# Swap by swap: a nanobody against IMP3

The target is U3 small nucleolar ribonucleoprotein protein IMP3, from Mesangiospermae.

Target sequence: MLTERDDYKKYSSICRTVQKLVNVLKQLDPRDPYRIEMTDNLLEKLYNMGVISTKRSLAKCERLSVSSFCRRRLACVLMYLKFAEHLKEAVTYIQQGHIRVGPDTITDPAFLVTRNMEDFVTWVDSSKIKRKLDTYNEKLDDYDAMN

Starting nanobody, numbered sequentially along the chain: QVQLQESGGGLVQAGGSLRLSCAASGNTSDIISMGWYRQAPGKERELVASIFLVDNTNYADSVKGRFTISRDNAKNTVYLQMNSLKPEDTAVYYCAAKSLLAVLRRVLSRKPTFYWGQGTQVTVSS

Modelled complex:
Amino acid sequence: MLTERDDYKKYSSICRTVQKLVNVLKQLDPRDPYRIEMTDNLLEKLYNMGVISTKRSLAKCERLSVSSFCRRRLACVLMYLKFAEHLKEAVTYIQQGHIRVGPDTITDPAFLVTRNMEDFVTWVDSSKIKRKLDTYNEKLDDYDAMN
Amino acid sequence: QVQLQESGGGLVQAGGSLRLSCAASGNTSDIISMGWYRQAPGKERELVASIFLVDNTNYADSVKGRFTISRDNAKNTVYLQMNSLKPEDTAVYYCAAKSLLAVLRRVLSRKPTFYWGQGTQVTVSS
């Protein structure tokens, strides 16, 4: 899967590009229409991805890091939403096709969940895994010696 | 969506000059860099010059000191001033733009997207 060094390099590259954008924009006249429009566009896109918490200023963009993007990976979002207790468990659920984002089943644990998508992360068939987990918990008391 | 329209190509004698223009239209507020690439017959497309935002420029070694990239006050048009032209500068010149969305899309779709113009022919005769 794509949880490896390639994703880290891509996230780092984006952080460096954003840092360069911020540095150049901050040196422009604050009333320059170009600065205003590009600043708003940058903030809007990063906010919608969920990697910054507010659209108020460029300050949040300066602190953008690889971990900001890592927290948006579906596997990490599953832990945040308490669909799984451990990262490996979350990865397994995703790879086995148990998780959907909106109408789509997503099998890539590195899929980046945007702010708008977060509310639509759910079980593909909540009865399948949830019922299996519920039944397993009940059957732990019932699973005694083999016949 | 961004559209790029080049102009200013043509035939010129060696030692002469041309000025290429590229006008961007559509969602231009998303553009973080613009530039020029060229492709001679049988060769790969190569970077000629680029400008990041308004003034951070980069040039291929083969054109340094002869070519100048600039961007207008509205930031939607870039120019390539080509001086002291040589026969080896003969190529189709393409305008390119990189968007913030294309940078972000690299992690989402793993495929960077540049916007390209249709190209303009520059021919430098001996």
């Amino acid at each position: 899967m794509l949880t490896e060094r390639d994703d880290y390099k891509k996230y780092s590259s984006i952080c460096r590009t954003v840092q360069k954008l911020v540095n150049v924009l901050k040196q422009l006249d604050p009333r320059d229409p170009y600065r205003i429009e590009m600043t708003d566009n940058l903030l809007e896109k990063l906010y919608n991805m969920g990697v910054i918490s507010t659209k108020r200023s460029l300050a949040k963009c300066e602190r953008l890091s690889v971990s900001s993007f890592c927290r948006r990976r579906l596997a990490c979002v599953l832990m945040y939403l308490k669909f799984a207790e451990h990262l490996k468990e979350a990865v397994t659920y995703i790879q086995q096709g148990h998780i959907r984002v909106g109408p789509d089943t997503i099998t890539d644990p590195a899929f980046l969940v945007t702010r708008n998508m977060e509310d639509f992360v759910t079980w593909v068939d909540s009865s399948k895994i949830k019922r299996k987990l519920d039944t397993y918990n009940e059957k732990l008391d019932d699973y005694d010696a083999m016949n | 969506q961004v559209q790029l329209q080049e102009s200013g190509g043509g035939l010129v004698q060696a030692g002469g000059s041309l000025r290429l223009s590229c006008a961007a239209s559509g969602n231009t507020s998303d553009i973080i860099s613009m530039g020029w690439y060229r492709q001679a017959p049988g060769k790969e497309r190569e970077l000629v010059a680029s400008i990041f935002l308004v003034d951070n420029t980069n040039y291929a070694d083969s054109v340094k000191g002869r070519f100048t990239i600039s961007r207008d006050n509205a930031k939607n048009t870039v120019y390539l001033q080509m001086n002291s032209l040589k026969p080896e500068d003969t190529a189709v010149y393409y305008c390119a733009a990189k968007s913030l969305l294309a940078v972000l899309r690299r992690v989402l779709s793993r495929k960077p997207t540049f916007y390209w113009g249709q190209g303009t022919q520059v021919t430098v005769s001996s």

All structures and outcomes here are computed rather than measured, with each effect drawn from comparing predicted interfaces.

## Design 1: V54->R

Predicted binding change for V54->R: an increase over the starting nanobody. The CDR2 valine rests against target Y34. Arginine keeps that contact and reaches target D32 for a salt bridge, so it probably helps by offering both a long aliphatic stem and a charged tip. In CDR3, L101 and L104 also pick up target K45 and L46, respectively. This becomes the current lead.

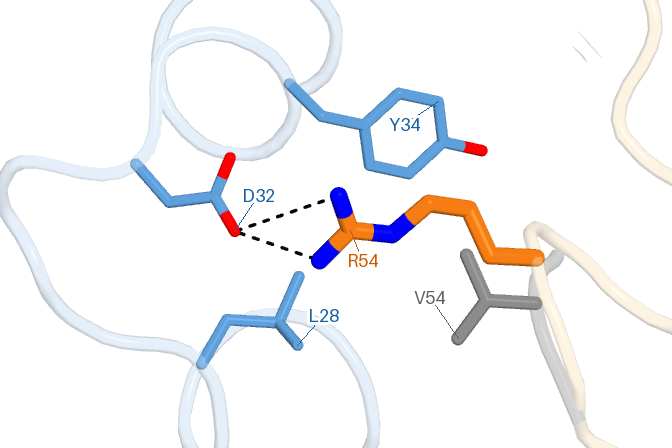
V54->R near target L28, D32 and Y34, with the old side chain gray, the new one orange and target residues blue. Dashes in these pictures mark polar contacts in a single prediction; the discussion ignores those that don't recur across predictions.

## Design 2: S29->N + F52->I + N56->E

Against the current lead, S29->N + F52->I + N56->E is predicted to make a poorer binder. Binder N29 gains a hydrogen bond to target E37, and position 56 stays peripheral. Binder F52 covers target K20, L21 and V24, whereas isoleucine keeps only K20. That lost hydrophobic coverage plausibly outweighs the new bond.

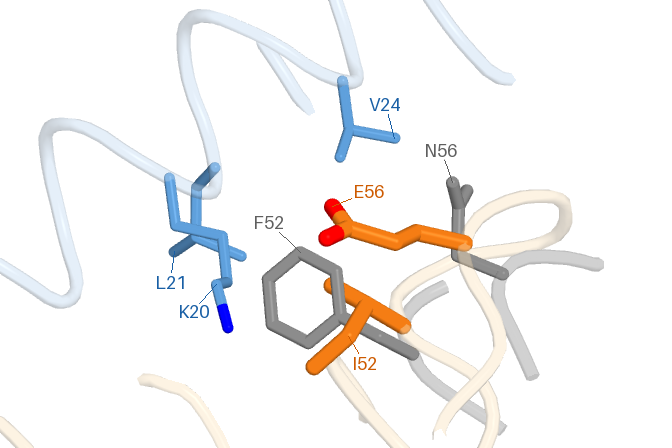
F52->I + N56->E beside target K20, L21 and V24.

## Design 3: F52->V + R54->M + R106->Q

The predicted effect of F52->V + R54->M + R106->Q on binding, judged against the current lead, is a large reduction. No reliable pose emerges, leaving only the old contacts to reason from. The binder gives up its aromatic ring at 52, the charge that pairs with target D32, and an arginine lying against target K10. Any of these could matter.

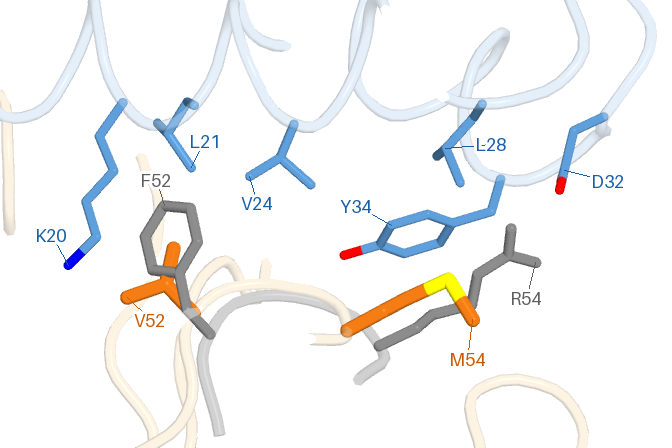
F52->V + R54->M with target K20, L21, V24, L28, D32 and Y34.

## Design 4: D30->Y + N56->S

Expected binding change for D30->Y + N56->S: a large decrease from the current lead. The variant cannot be placed with confidence. D30 in CDR1 hydrogen-bonds to target N41 and forms a salt bridge with target K45, while binder N56 only grazes the surface. Losing the carboxylate is therefore the likelier cause.

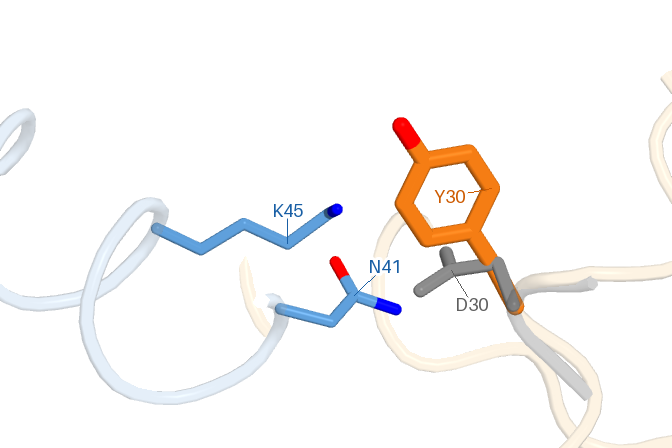
D30->Y overlaid on the earlier design's pose, beside target N41 and K45.

## Design 5: S29->I + V107->A

Compared with the current lead, S29->I + V107->A is predicted to give a better binder. Serine 29 hardly reaches the target, but isoleucine settles against target Y34 and E37. In CDR3, alanine keeps target Y11 and trades K10, I14 and L112 for F69, perhaps because a smaller group sits deeper. Binder I32 gains target M38, while binder L53 loses target Y34 and M38. Both swaps carry forward.

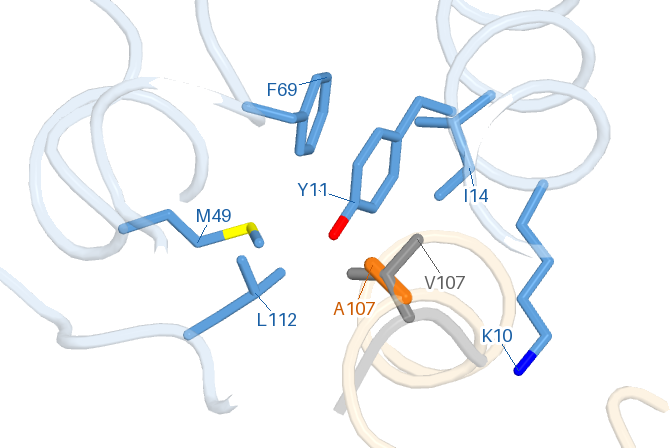
V107->A among target K10, Y11, I14, M49, F69 and L112.

## Design 6: L53->A + D55->V + R110->D

The modelled effect of L53->A + D55->V + R110->D on binding is an improvement over the current lead. Aspartate 110 replaces a positive charge near target K10 with a salt bridge. Binder V55 meets target V24, where aspartate has no lasting contact, and binder A53 keeps V24 while exchanging target L21 for Y34.

Better charge matching and packing may offset two losses: binder I29 leaves target Y34, and binder R54 drops its bridge to target D32. All three swaps are kept.

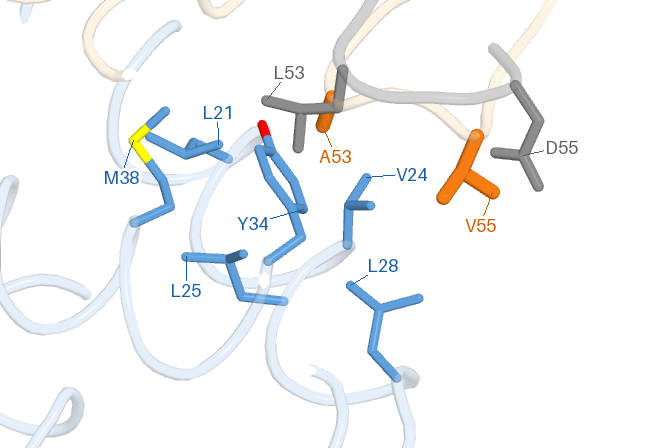
L53->A + D55->V near target L21, V24, L25, L28, Y34 and M38.

## Design 7: F52->Y + R106->K + S109->W

Computed binding change for F52->Y + R106->K + S109->W: a steep drop from the current lead. Tyrosine preserves the ring's packing and hydrogen-bonds to the backbone of target L21. Binder K106 stays on target K10, and W109 finds no stable partner. The cost may lie elsewhere, since binder V55 leaves target V24 and binder D110 loses its salt bridge.

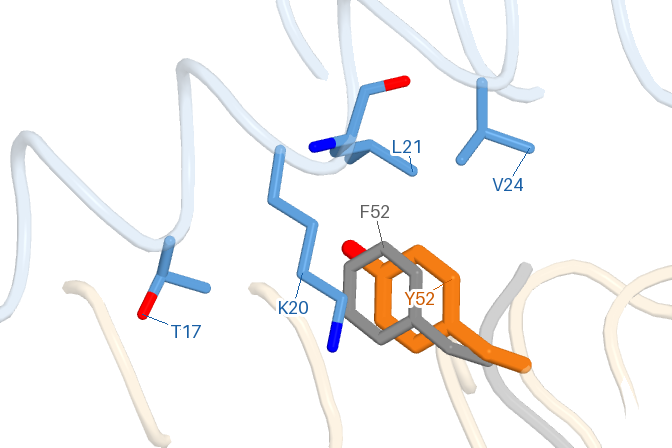
F52->Y with target T17, K20, L21 and V24.

## Design 8: I32->R + S109->Q + D110->E

Against the current lead, I32->R + S109->Q + D110->E is predicted to leave a much poorer binder. There is no trustworthy pose. I32 in CDR1 lies on target L21 and M38, a greasy patch that probably suits arginine badly. The other swaps look milder, as position 109 is marginal and glutamate keeps the charge at 110, but neither is tested alone.

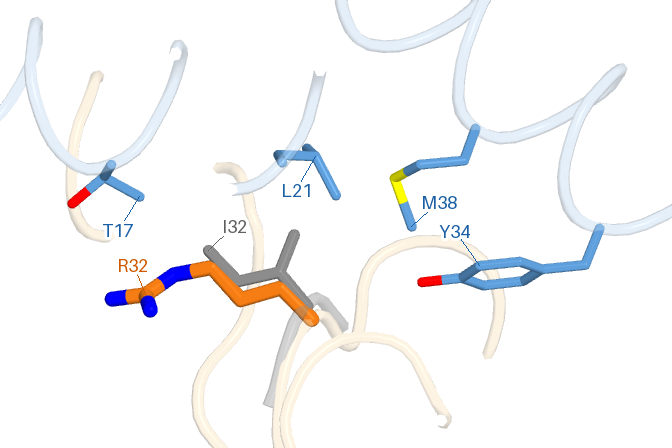
I32->R beside target T17, L21, Y34 and M38.

## Design 9: A102->R + R106->L + L108->Y

The predicted effect of A102->R + R106->L + L108->Y on binding, relative to the current lead, is an improvement. Leucine 106 keeps target K10, removes a like charge beside it and adds target I14. Tyrosine 108 extends from target L112 to M49 as well. Position 102 has no steady contact either way, so broader CDR3 packing is the likely explanation. All three swaps join the current lead.

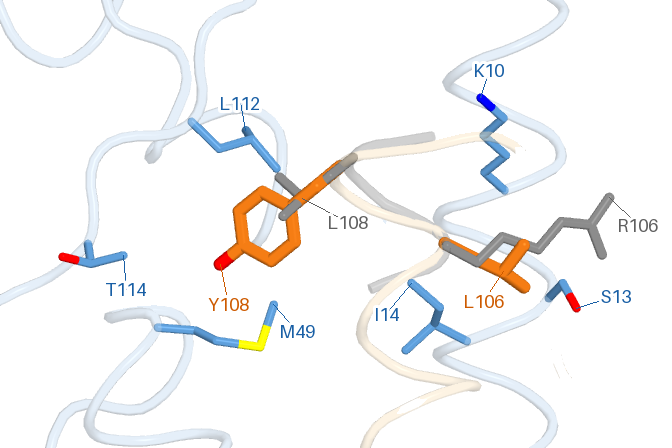
R106->L + L108->Y with target K10, S13, I14, M49, L112 and T114.

## Design 10: D30->L + I31->Y + L100->M

Predicted binding change for D30->L + I31->Y + L100->M: a large decrease from the current lead. Leucine 30 exchanges the polar bonds to target N41 and K45 for packing against E37 and M38. Methionine 100 also leaves target K45 and picks up M38. Binder Y31 adds a backbone hydrogen bond with target Y34 and binder R54 regains its bridge, but these apparently cannot replace the hold on K45.

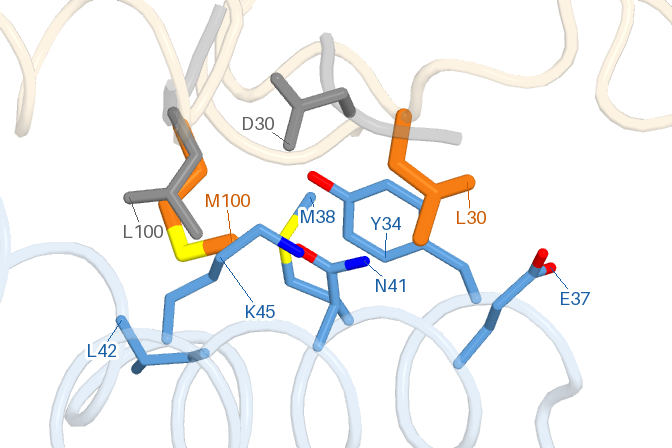
D30->L + L100->M near target Y34, E37, M38, N41, L42 and K45.

## Design 11: I32->F + V55->E + L104->D

Next to the current lead, I32->F + V55->E + L104->D is expected to bind far more weakly. Its placement is uncertain. Two swaps put charge into largely nonpolar contacts: binder V55 on target V24, and binder L104 on target K45, L46 and M49. Burying carboxylates is costly, and phenylalanine may also crowd position 32.

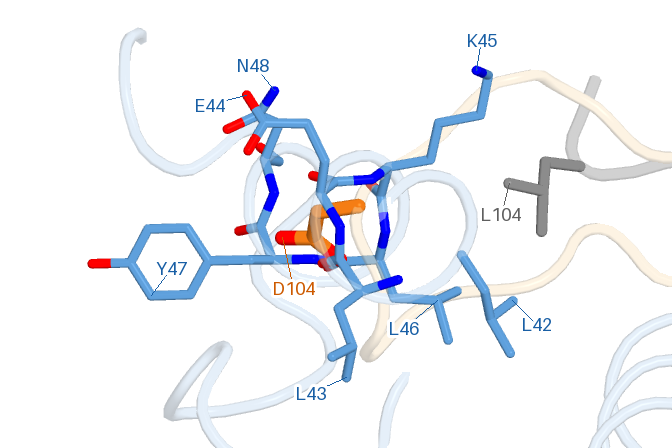
L104->D overlaid on the earlier design's pose, with target residues L42 through N48.

## Design 12: L100->Y + S109->T + D110->A

The computed effect of L100->Y + S109->T + D110->A on binding is a sharp reduction from the current lead. No dependable pose is available. Alanine cannot form the salt bridge to target K10, and tyrosine may be too bulky where binder L100 fits against target N41, L42 and K45.

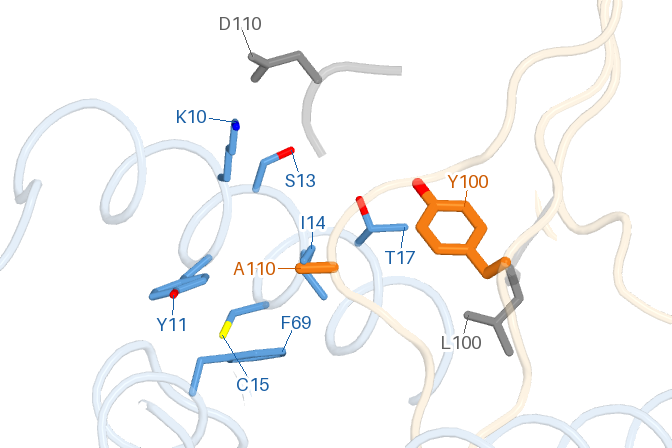
L100->Y + D110->A overlaid on the earlier design's pose, with target residues including K10, Y11, I14 and F69.

## Design 13: I32->V + L101->E + L104->W

Modelled binding change for I32->V + L101->E + L104->W: a large decrease from the current lead. Valine 32 only brushes target L21 and M38, and glutamate 101 loosens the contact with target K45 despite its opposite charge. Tryptophan keeps leucine's partners and adds target I14 and F69, but binder A107 loses F69, suggesting that the big ring competes with its own neighbor.

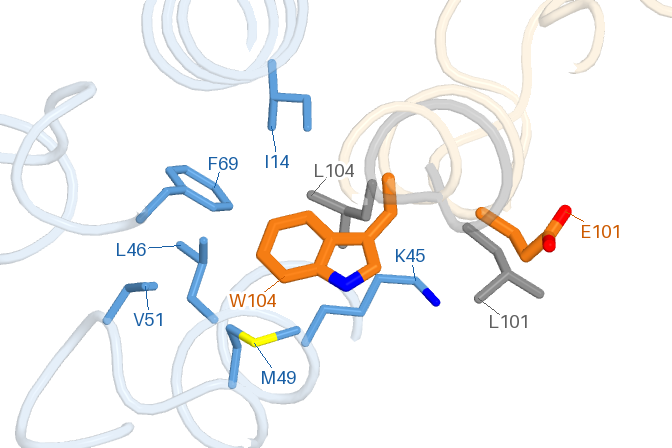
L101->E + L104->W among target I14, K45, L46, M49, V51 and F69.

## Design 14: I32->G + D110->Y

Against the current lead, I32->G + D110->Y is predicted to make a far poorer binder. The complex has no convincing arrangement. Glycine removes the side chain covering target L21 and M38, and tyrosine removes the charge facing target K10, so either could be responsible.

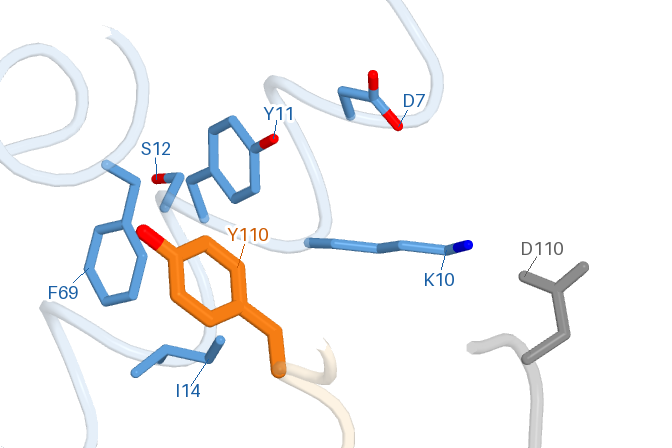
D110->Y overlaid on the earlier design's pose, with target D7, K10, Y11, S12, I14 and F69.

## Design 15: I31->Y + L100->M + V103->Y

The expected effect of I31->Y + L100->M + V103->Y on binding, judged against the current lead, is a large reduction. The nanobody sits differently. Position 103 moves from target I14 and T17 to K10, position 100 keeps target L42 but trades N41 and K45 for V18, and binder Y31 has no regular partner. The larger side chains may not fit the original arrangement.

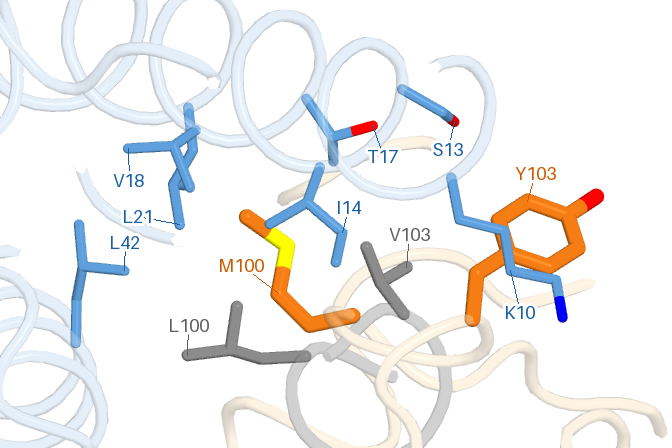
L100->M + V103->Y with target K10, S13, I14, T17, V18, L21 and L42.

## Design 16: V103->L + L104->H + Y108->H

Predicted binding change for V103->L + L104->H + Y108->H: a steep fall from the current lead. The pose slides, taking position 103 from target I14 and T17 to M49. Neither histidine retains its predecessor's packing around target M49, plausibly because both are too polar. Some contacts appear elsewhere, but binder I32, L100 and A107 lose target L21, N41 and F69, respectively.

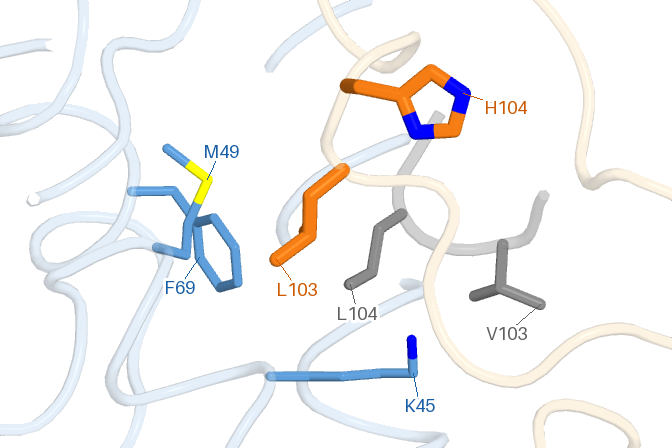
V103->L + L104->H near target K45, M49 and F69, with the old binder overlaid on the new pose.

## Design 17: L100->G + Y108->L

Compared with the current lead, L100->G + Y108->L is predicted to leave a much weaker binder. Its pose is unresolved. Earlier leads tolerate leucine at 108, so suspicion falls on glycine 100, which strips away packing against target N41, L42 and K45 and may loosen CDR3.

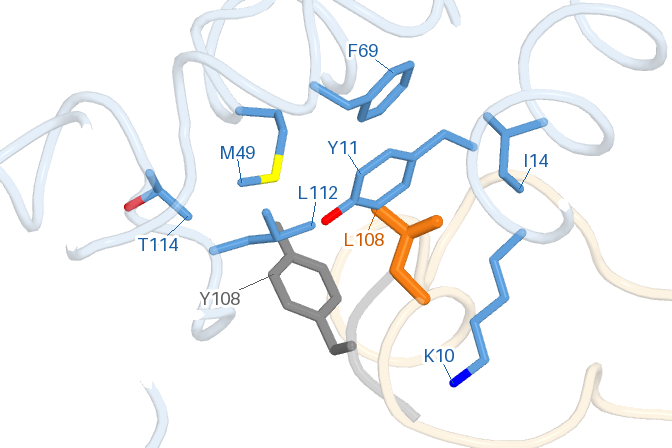
Y108->L with target K10, Y11, I14, M49, F69, L112 and T114.

## Design 18: L104->N

The predicted effect of L104->N on binding is a large reduction from the current lead. This swap alone leaves the nanobody without a credible pose. Asparagine is near leucine in size but polar, which suggests that target L46, M49 and the stem of K45 need a hydrophobic partner.

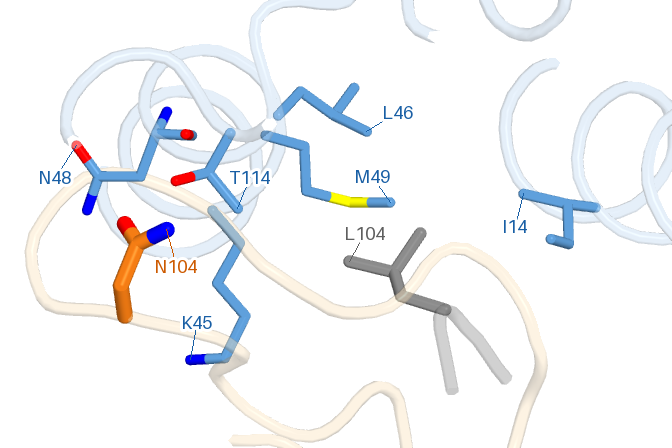
L104->N overlaid on the earlier design's pose, with target I14, K45, L46, N48, M49 and T114.

## What this target wants

Design 9 is the overall best and is predicted to bind far better than the start, with a confidently modelled interface. It carries S29->I + L53->A + V54->R + D55->V + A102->R + R106->L + V107->A + L108->Y + R110->D.

Final sequence: QVQLQESGGGLVQAGGSLRLSCAASGNTIDIISMGWYRQAPGKERELVASIFARVNTNYADSVKGRFTISRDNAKNTVYLQMNSLKPEDTAVYYCAAKSLLRVLRLAYSDKPTFYWGQGTQVTVSS

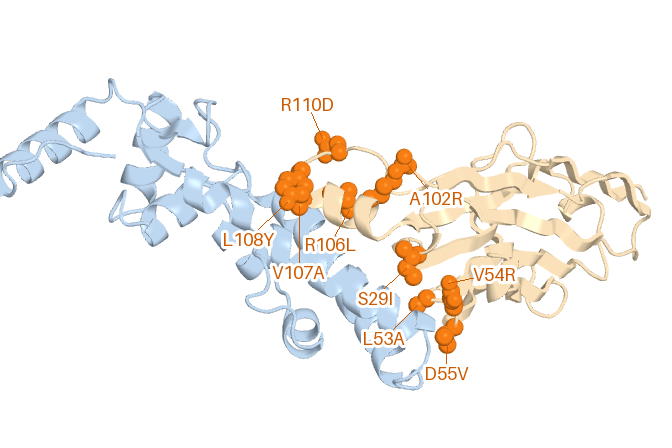
The final complex, with the target pale blue, the binder pale orange and side chains that differ from the start as orange spheres.

The predictions favor a closely fitted hydrophobic face across the target's helices. Binder I32 covers target L21 and M38, while F52, A53 and V55 gather around target V24. Binder L100, L101 and L104 line the target stretch from N41 to M49, and V103 and L106 cover target I14. A small side chain at 107 meets target F69, and an aromatic one at 108 spans target M49 and L112.

Around that face, they favor aspartates at binder 30 and 110, opposite target K45 and K10. Arginine is preferred to valine at 54, beside target Y34, although its salt bridge does not persist.

Only positions 54 and 104 are tested alone, so the clearest thing to avoid is a polar residue at 104. More tentatively, the predictions argue against removing either aspartate, replacing F52, or changing the size of the aliphatic side chains at binder 32, 100, 103 and 104.